# Antibody Fv design against an Acidobacteriota periplasmic binding protein domain

The target was a periplasmic binding protein domain-containing protein from an Acidobacteriota bacterium, and the sequence used may be a single domain of it.

Target sequence: MICRMKRLRVVVSLITQDNDFQVEQAAAAEDAARKLGVDVEILYADSDSIQQSQQVLSFVKAKPESRPDGIILEPVGGPALPQVARAAVAENIAWVVLNRDIGYVKELRNKFSAPFFL

Starting Fv: VH: EVQLVESGGDLVKPGGSLKLSCAASRFFFVVSDMSWVRQTPDKRLEWVATIKSFKGDTYYPDSVKGRFTISRDNAKNTLYLQMSSLRSEDTAMYYCARIQHLSFDYWGQGTSVTVSS VL: DVVMTQTPLSLPVSLGDQASISCRSSQSLLSSEGVNYFHWYLQKPGQSPKVLMYKASYRASGVSDRFSGSGSGTDFTLKISRVEAEDLGVYFCSQSLNGTFTFGAGTKLELK

Backbone model:
């Protein structure tokens, strides 16, 4: 039986989409995903940390066939959703936090070869 | 690829009611903002309703406010539009659409609603 | 309400031509954070509309780099560098300012 190649799926959780910098981040993530043959879904939290947590948790708690292979998070406010991160790692979802304003395209490529992140 | 399938369009008399459904698949419906958009016989597009994924807030243009109700069932991955007090100007093809990047990035095939005496 | 005015309403072309479609908004669509709440859609014959460009200048997934969008505030332009048969159809501009949506009347791109 031929095994169908499953494309890796990544969720990118960003702060807002009414800011030009965040729009550029989303476009860069989509371009990188296309070049790498990775499926990406962009989420915008509307600058609300509770919304961000609930959005991301919905993916972590999805049925195994629907879960992403990785989550890239730019956290709203301070903490990077530590309880959600622990839940994601427990389900073998790669977890990347962006705390800087550069290199996330390079980080996406590099971090995808490492199944567990800080 | 995102898939949206509308149903429930029909011929209805003025003043009548109708409920449209949209079955969503191949994306995470529960985190997606969703809309209904209609195309009138003259081919113009008109936004009809939006429901947010977070908290479920709803928004309508004045032309349908108070007559139409958008709702969602996240367990069934289904979007609804309850229409009442239908008028002849509500005659249109009704599309289910996903909002991404402040735009309607995927649309269904549409379901036809005709309001005529 | 934000009114969107497209010109021309019909644009006959030959394959390989450049094409340009304009859209004007009755009020500025540019946010204080630099985002234009303006989008382009293409409806091919017999099909539903599909997003072509979002936030004025970003191409949707799978859209050829023959398409480019420009403009800001109230005046926006869509350009096609070399028209192909698959580009024929009706182009709609749209705004999404303040959680509302309105559309232009459409521009039909058709063969001469």
């Amino acid at each position: 039986m031929i095994c169908r190649m499953k494309r890796l799926r990544v969720v990118v959780s960003l702060i807002t989409q009414d800011n030009d910098f965040q729009v550029e981040q989303a476009a860069a993530a989509e371009d990188a995903a296309r070049k790498l043959g990775v499926d990406v879904e962009i989420l915008y939290a509307d600058s609300d940390s509770i919304q961000q947590s609930q959005q991301v948790l919905s993916f972590v708690k999805a049925k195994p066939e629907s879960r992403p292979d990785g989550i890239i998070l730019e956290p709203v406010g301070g903490p990077a959703l530590p309880q959600v991160a622990r839940a994601a790692v427990a389900e073998n979802i790669a977890w990347v936090v962006l705390n800087r304003d550069i290199g996330y395209v390079k980080e996406l490529r590099n971090k995808f070869s490492a199944p567990f992140f800080l | 690829e995102v898939q949206l399938v509308e149903s429930g369009g029909d011929l209805v008399k003025p003043g009548g009611s109708l409920k449209l459904s949209c079955a969503a698949s191949r994306f995470f419906f529960v985190v997606s903002d969703m809309s209904w958009v209609r195309q009138t016989p003259d081919k113009r597009l008109e936004w009809v309703a939006t429901i947010k994924s977070f908290k479920g807030d709803t928004y309508y243009p004045d032309s349908v406010k108070g007559r139409f109700t958008i709702s969602r069932d996240n367990a069934k991955n289904t979007l609804y539009l309850q229409m009442s007090s239908l008028r002849s100007e509500d005659t249109a093809m009704y599309y289910c659409a996903r909002i991404q990047h402040l735009s309607f990035d995927y649309w269904g095939q549409g379901t036809s609603v005709t309001v005529s005496s | 309400d934000v009114v969107m005015t497209q010109t021309p309403l019909s644009l006959p072309v030959s394959l390989g031509d450049q094409a340009s479609i304009s859209c004007r908004s009755s009020q500025s669509l540019l946010s204080s954070e630099g985002v234009n709440y303006f989008h382009w859609y293409l409806q091919k014959p017999g099909q539903s509309p599909k997003v072509l460009m979002y936030k004025a200048s970003y191409r949707a997934s799978g859209v050829s780099d023959r398409f480019s969008g420009s403009g800001s505030g109230t005046d926006f332009t869509l350009k096609i560098s070399r028209v192909e048969a698959e580009d024929l159809g009706v182009y709609f501009c749209s705004q999404s300012l303040n959680g509302t949506f309105t559309f232009g009347a459409g521009t039909k791109l058709e063969l001469k």

The site took in the Q17–N19 loop, a helix running through V23, A27 and E30, the V40–Y44 strand, and a second helix bearing Q51, Q55 and F59. Binder residues carry H: for heavy chain or L: for light, target residues have no prefix, and numbering is sequential along each chain. All structures and changes in binding were computed, and none was checked by experiment.

## 1. H:S32T

With H:S32T, predicted recognition of the target continued essentially unaltered. The CDR-H1 serine had only grazed E41, and threonine made no lasting contact, suggesting that this position contributed little. H:H101 lost its packing on I42 at no evident cost. The starting design remained the baseline.

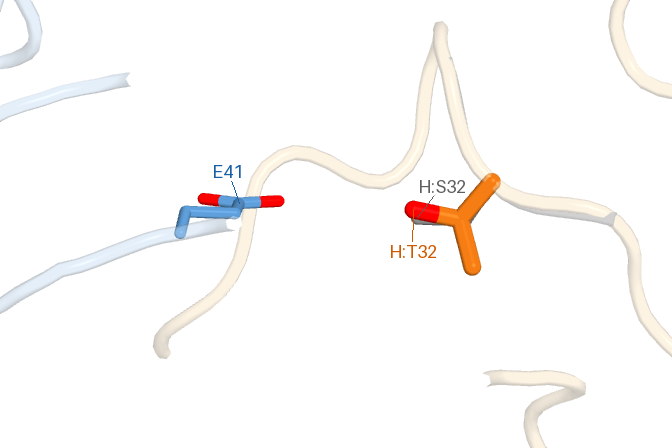
H:S32T is shown beside E41, with the old side chain gray, the new one orange and target residues blue. Throughout, dashed lines are the polar contacts of just the one model drawn; some don't hold up in repeat predictions, and the text doesn't count them.

## 2. L:Y54R and L:Y58V

The main point about L:Y54R with L:Y58V was that they greatly weakened the predicted interaction. Framework residue L:Y54 had hydrogen-bonded to E30, while L:Y58 in CDR-L2 had lain against V23, E24 and A27 and hydrogen-bonded to E24. The candidate could not be reliably placed on the target. Removing two rings from this helix face may have been the cause, but neither edit could be blamed individually. Both were dropped.

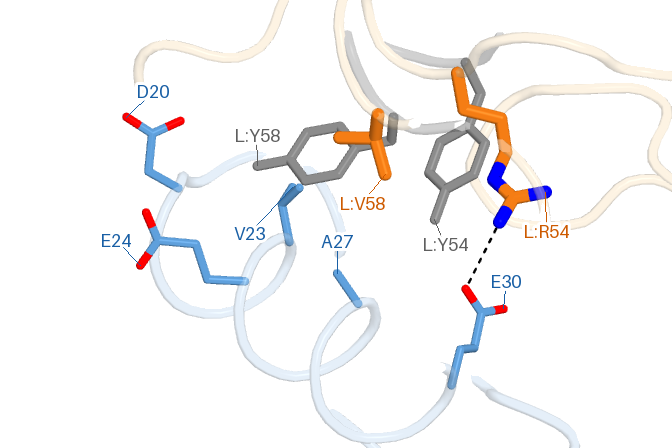
L:Y58V and L:Y54R are shown with D20, V23, E24, A27 and E30.

## 3. H:V31A and L:F38L

Prediction placed H:V31A with L:F38L about level with the baseline. In CDR-H1, valine had covered L43, Q55 and F59, whereas alanine reached only F59. Neither residue at L:38 in CDR-L1 engaged the target steadily.

Elsewhere, H:F54 moved from I50 and Q51 toward Q55 and S58, H:K52 lost its salt bridge to D46, and L:Y37 gained a hydrogen bond to D18. These shifts may have offset one another. The baseline stood.

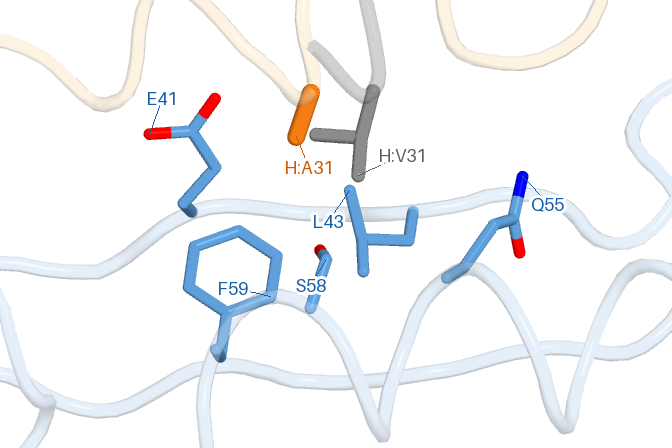
H:V31A is shown with E41, L43, Q55, S58 and F59.

## 4. H:K52E

In predicted binding, the H:K52E candidate was severely impaired. The CDR-H2 lysine had formed a salt bridge with D46, and the glutamate version yielded no dependable model of the complex. Candidate 3 had lost that bridge without harm, so repulsion between glutamate and D46 seemed the likelier explanation. Lysine stayed.

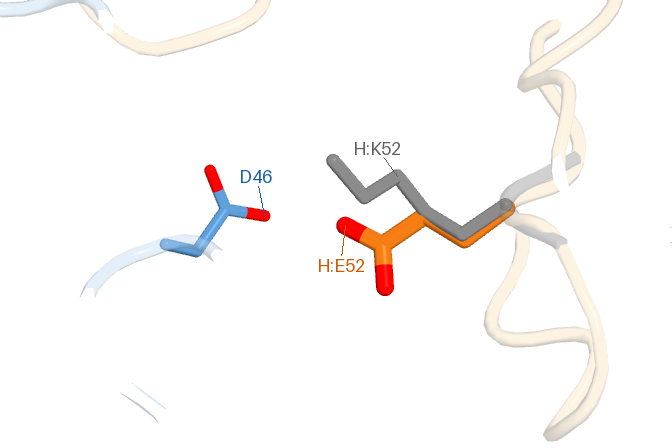
H:K52E is shown near D46, with the variant laid onto the earlier design's pose.

## 5. H:H101I and L:G34P

When H:H101I and L:G34P were made, predicted recognition deteriorated sharply. The CDR-H3 histidine had hydrogen-bonded to E30 and Y44 while resting on I42 and Y44, and the CDR-L1 glycine had just brushed D20. No trustworthy binding arrangement emerged. Isoleucine cannot supply those side-chain hydrogen bonds, and proline could have distorted its loop, so either might have been responsible. Neither was kept.

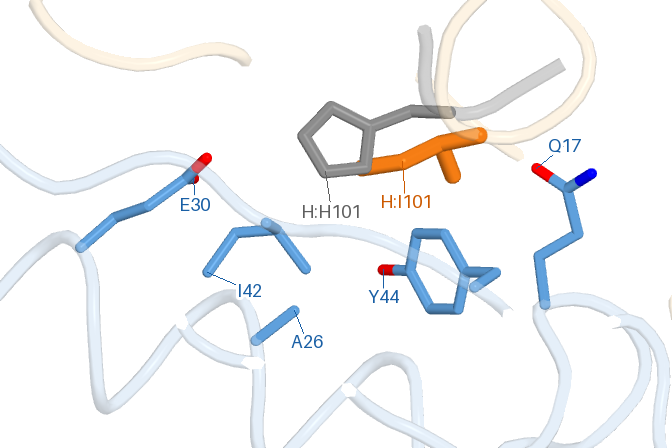
H:H101I is shown with Q17, A26, E30, I42 and Y44.

## 6. H:V31L

What mattered about H:V31L was that it weakened the modelled interaction drastically. Valine had sat against L43, Q55 and F59, but with leucine the Fv's placement became uncertain. Since alanine had been tolerated in candidate 3, the likely reading was that this spot had little room for a longer side chain, even a hydrophobic one. Valine was retained.

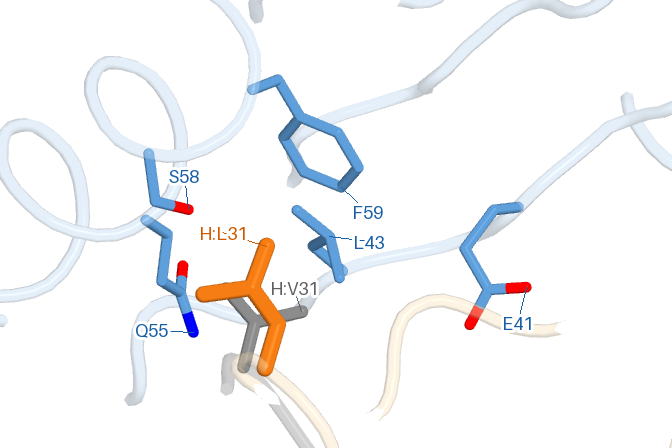
H:V31L is shown with E41, L43, Q55, S58 and F59.

## 7. H:Q100Y

The computed comparison put H:Q100Y far above the baseline. The CDR-H3 glutamine had hydrogen-bonded to the backbone of I42. Tyrosine also made that bond, packed against I42 and added a hydrogen bond to E30. A ring with a polar tip apparently suited a spot where a hydrophobic strand residue lay near a helix carboxylate.

L:V35 also gained packing on V23, while H:L102 lost its backbone hydrogen bond to Q17. This candidate became the baseline.

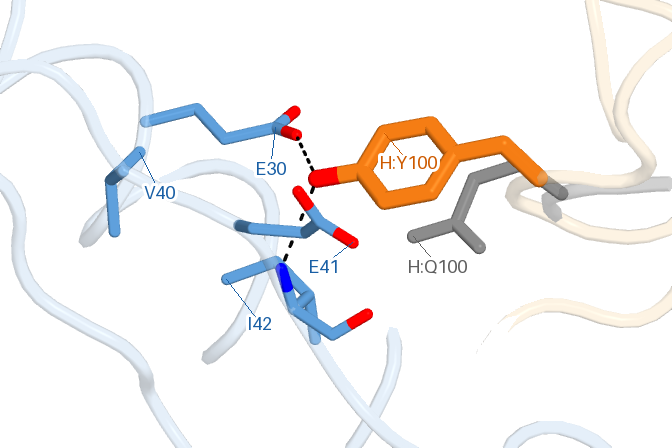
H:Q100Y is shown with E30, V40, E41 and I42.

## 8. H:F54Y and L:Y54W

As for predicted binding, the candidate with H:F54Y and L:Y54W was improved. In CDR-H2, phenylalanine had touched D48, I50, Q51 and Q54, and tyrosine kept only the two glutamines. L:Y54 had by now little contact with E30, and tryptophan settled onto V23 and A27. Covering that hydrophobic helix patch with a larger ring was a plausible source of the gain, though the edits were not tested separately. Both entered the baseline.

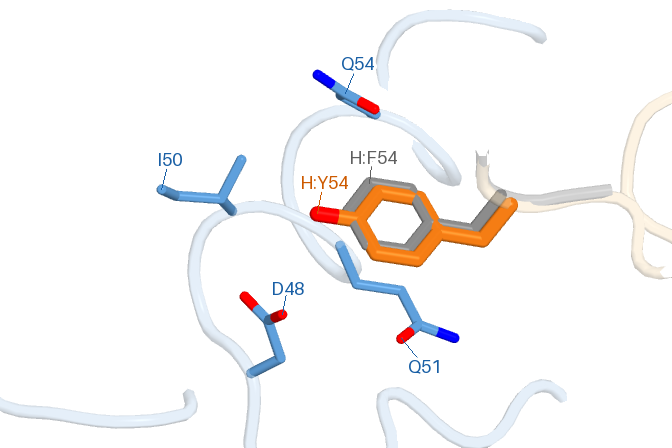
H:F54Y is shown with D48, I50, Q51 and Q54.

## 9. H:V31S, H:K52E and H:Y100N

With H:V31S, H:K52E and H:Y100N together, recognition was expected to deteriorate severely. The edits removed the valine against L43, Q55 and F59, reversed a charge now only marginally touching D46, and took away the tyrosine that linked E30 to E41 and I42. No convincing complex was found. H:K52E had been damaging alone, so this said little about the other edits. All were discarded.

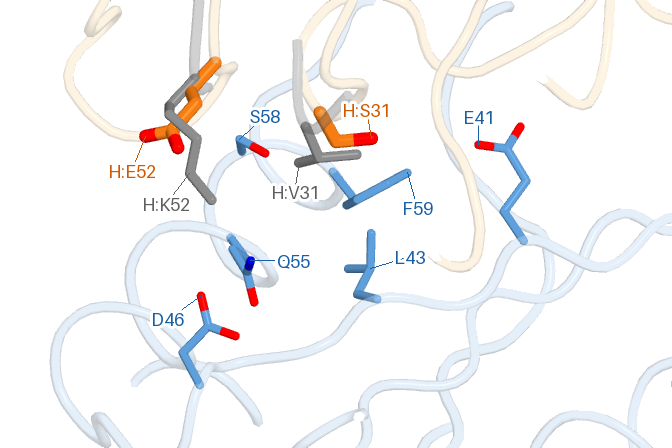
H:V31S and H:K52E are shown with E41, L43, D46, Q55, S58 and F59.

## 10. H:F28S and H:V31F

The key finding for H:F28S with H:V31F was a much weaker predicted interaction. H:F28 in CDR-H1 had spread across R9, V11, E41, F59, R67 and P68, with a backbone hydrogen bond to E41, and serine reached only F59. Phenylalanine at H:31 met Q55 and S58 but gave up L43 and F59.

Lost coverage at one position and excess bulk at the other probably both counted. New contacts from H:H101 to E30 and H:L102 to Q17 did not compensate, and the baseline held.

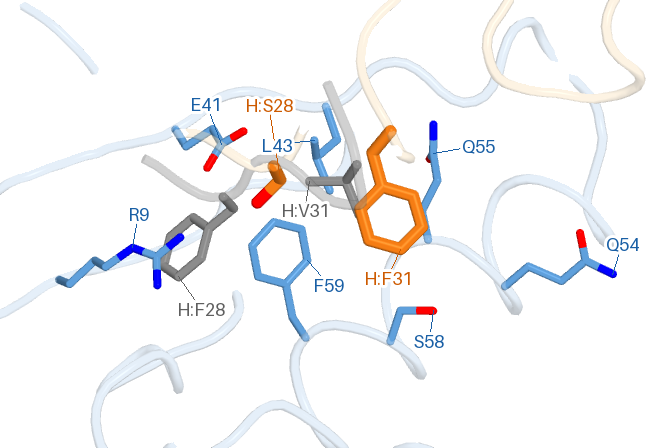
H:F28S and H:V31F are shown with R9, E41, L43, Q54, Q55, S58 and F59.

## 11. H:Y54N and H:Y100V

Modelling placed H:Y54N with H:Y100V far below the baseline. Asparagine at H:54 kept contact with Q51 and hydrogen-bonded to it, but lost Q54. Valine at H:100 held none of tyrosine's contacts with E30, E41 and I42, presumably being too short and lacking a polar tip. That looked like the larger loss, although it was not isolated. Despite added hydrogen bonds from H:L102 and L:K55 to Q17, the edits were dropped.

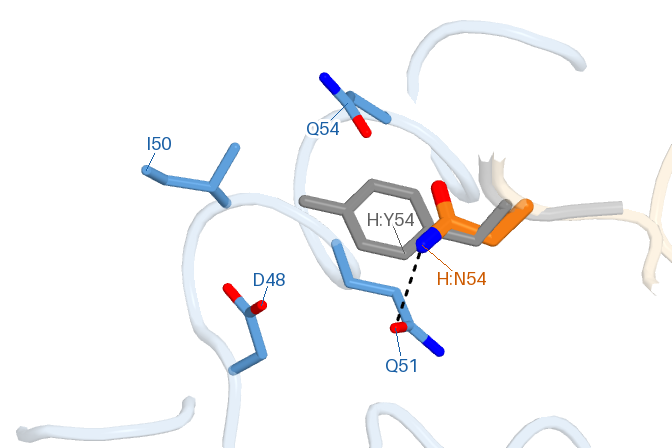
H:Y54N is shown with D48, I50, Q51 and Q54.

## 12. H:Y54Q and L:Y58K

In terms of expected binding, the candidate with H:Y54Q and L:Y58K was heavily impaired. One tyrosine had rested on Q51 and Q54, and the other on V23, E24 and A27, hydrogen-bonding to E24. Lysine might in principle have paired with E24, but no reliable binding geometry appeared. Flexible polar chains may have been poor substitutes for flat rings on these helices. Both tyrosines stayed.

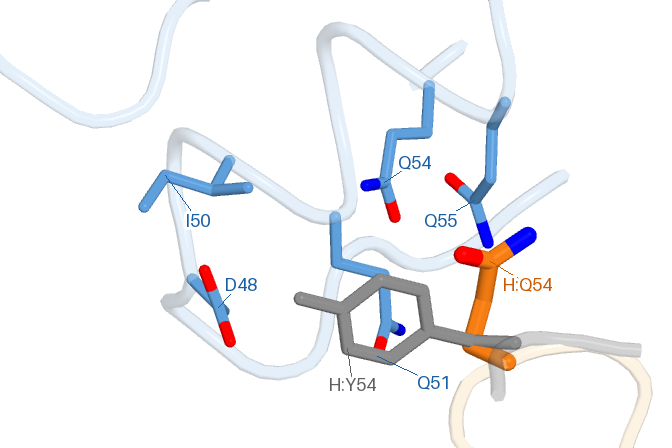
H:Y54Q is shown with D48, I50, Q51, Q54 and Q55.

## 13. H:Y100H and L:W54L

Once H:Y100H and L:W54L were introduced, predicted recognition fell steeply. Histidine still packed on I42 but lost E41 and the hydrogen bonds to E30 and the I42 backbone. Leucine failed to hold tryptophan's contacts with V23 and A27, and neighbouring L:K55 let go of Q17. Both replacements seemed to lack reach, though their shares of the loss were unknown. The baseline was unchanged.

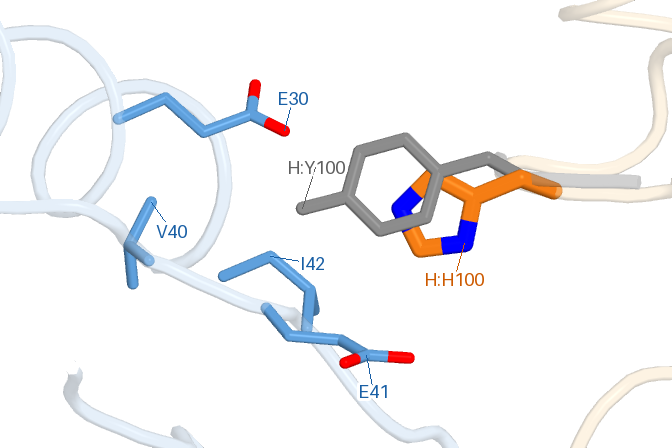
H:Y100H is shown with E30, V40, E41 and I42.

## 14. H:F28W, L:Y37K and L:G99N

The thing to know about H:F28W, L:Y37K and L:G99N was that together they strengthened the predicted interaction. Tryptophan kept phenylalanine's packing on R9, V11, E41, F59 and P68, and traded the R67 contact and the backbone bond to E41 for a hydrogen bond to the S66 backbone. In CDR-L1, L:K37 formed a salt bridge with D18 where tyrosine had merely packed. L:99 in CDR-L3 had no stable contact before or after.

L:S31 also gained packing on D18 and H:H101 on E30, while L:E33 lost its hydrogen bond to N19. The indole and the new charge pair were both plausible contributors, and all three edits were carried forward.

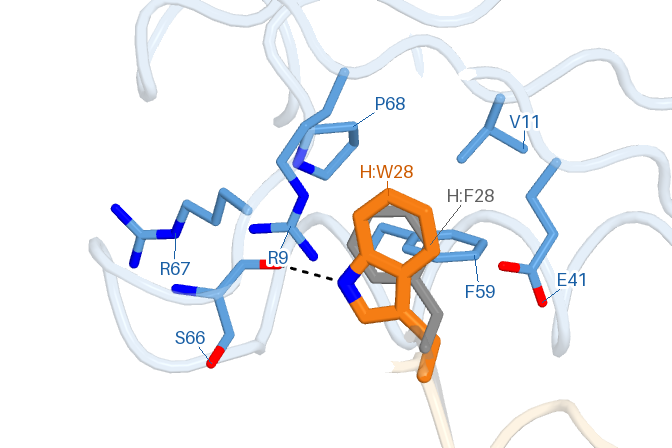
H:F28W is shown with R9, V11, E41, F59, S66, R67 and P68.

## 15. H:Y54E and H:R98N

The prediction for H:Y54E with H:R98N fell far below the baseline. Glutamate still touched Q51 and Q54, but brought a negative charge to the region of D46 and D48. In CDR-H3, asparagine lost arginine's salt bridge to E41 and found no steady replacement. Either change could have worsened the electrostatic match, and neither was adopted.

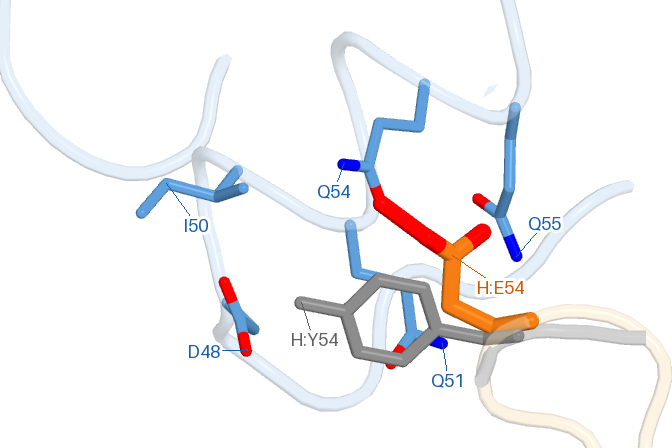
H:Y54E is shown with D48, I50, Q51, Q54 and Q55.

## The final design and what the target wants

Candidate 14 was the best overall, with a confidently modelled interface and predicted binding far better than the start. It carried H:F28W, H:F54Y, H:Q100Y, L:Y37K, L:Y54W and L:G99N.

Final Fv: VH: EVQLVESGGDLVKPGGSLKLSCAASRFWFVVSDMSWVRQTPDKRLEWVATIKSYKGDTYYPDSVKGRFTISRDNAKNTLYLQMSSLRSEDTAMYYCARIYHLSFDYWGQGTSVTVSS VL: DVVMTQTPLSLPVSLGDQASISCRSSQSLLSSEGVNKFHWYLQKPGQSPKVLMWKASYRASGVSDRFSGSGSGTDFTLKISRVEAEDLGVYFCSQSLNNTFTFGAGTKLELK

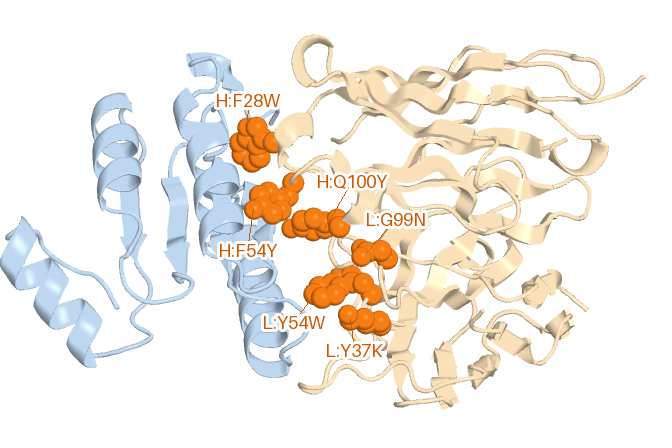
The whole final complex is shown with the target pale blue, the binder pale orange and side chains that differ from the start as orange spheres.

The predictions favored aromatic coverage supported by well-placed polar groups. The clearest case was tyrosine at H:100, joining E30 to I42, the only edit to bring a gain by itself. Beside it, H:H101 linked E30 and Y44. Evidence from combined edits favored large rings at H:28 over V11, F59 and P68, at H:54 against Q51 and Q54, and at L:54 and L:58 over V23 and A27. Positive side chains at H:98 and L:37 complemented E41 and D18, while H:31 suited a small hydrophobic residue facing L43 and F59.

The changes to avoid, on these predictions, were enlarging H:31, placing acids in CDR-H2 near D46 and D48, and exchanging the interface rings for smaller or more flexible side chains.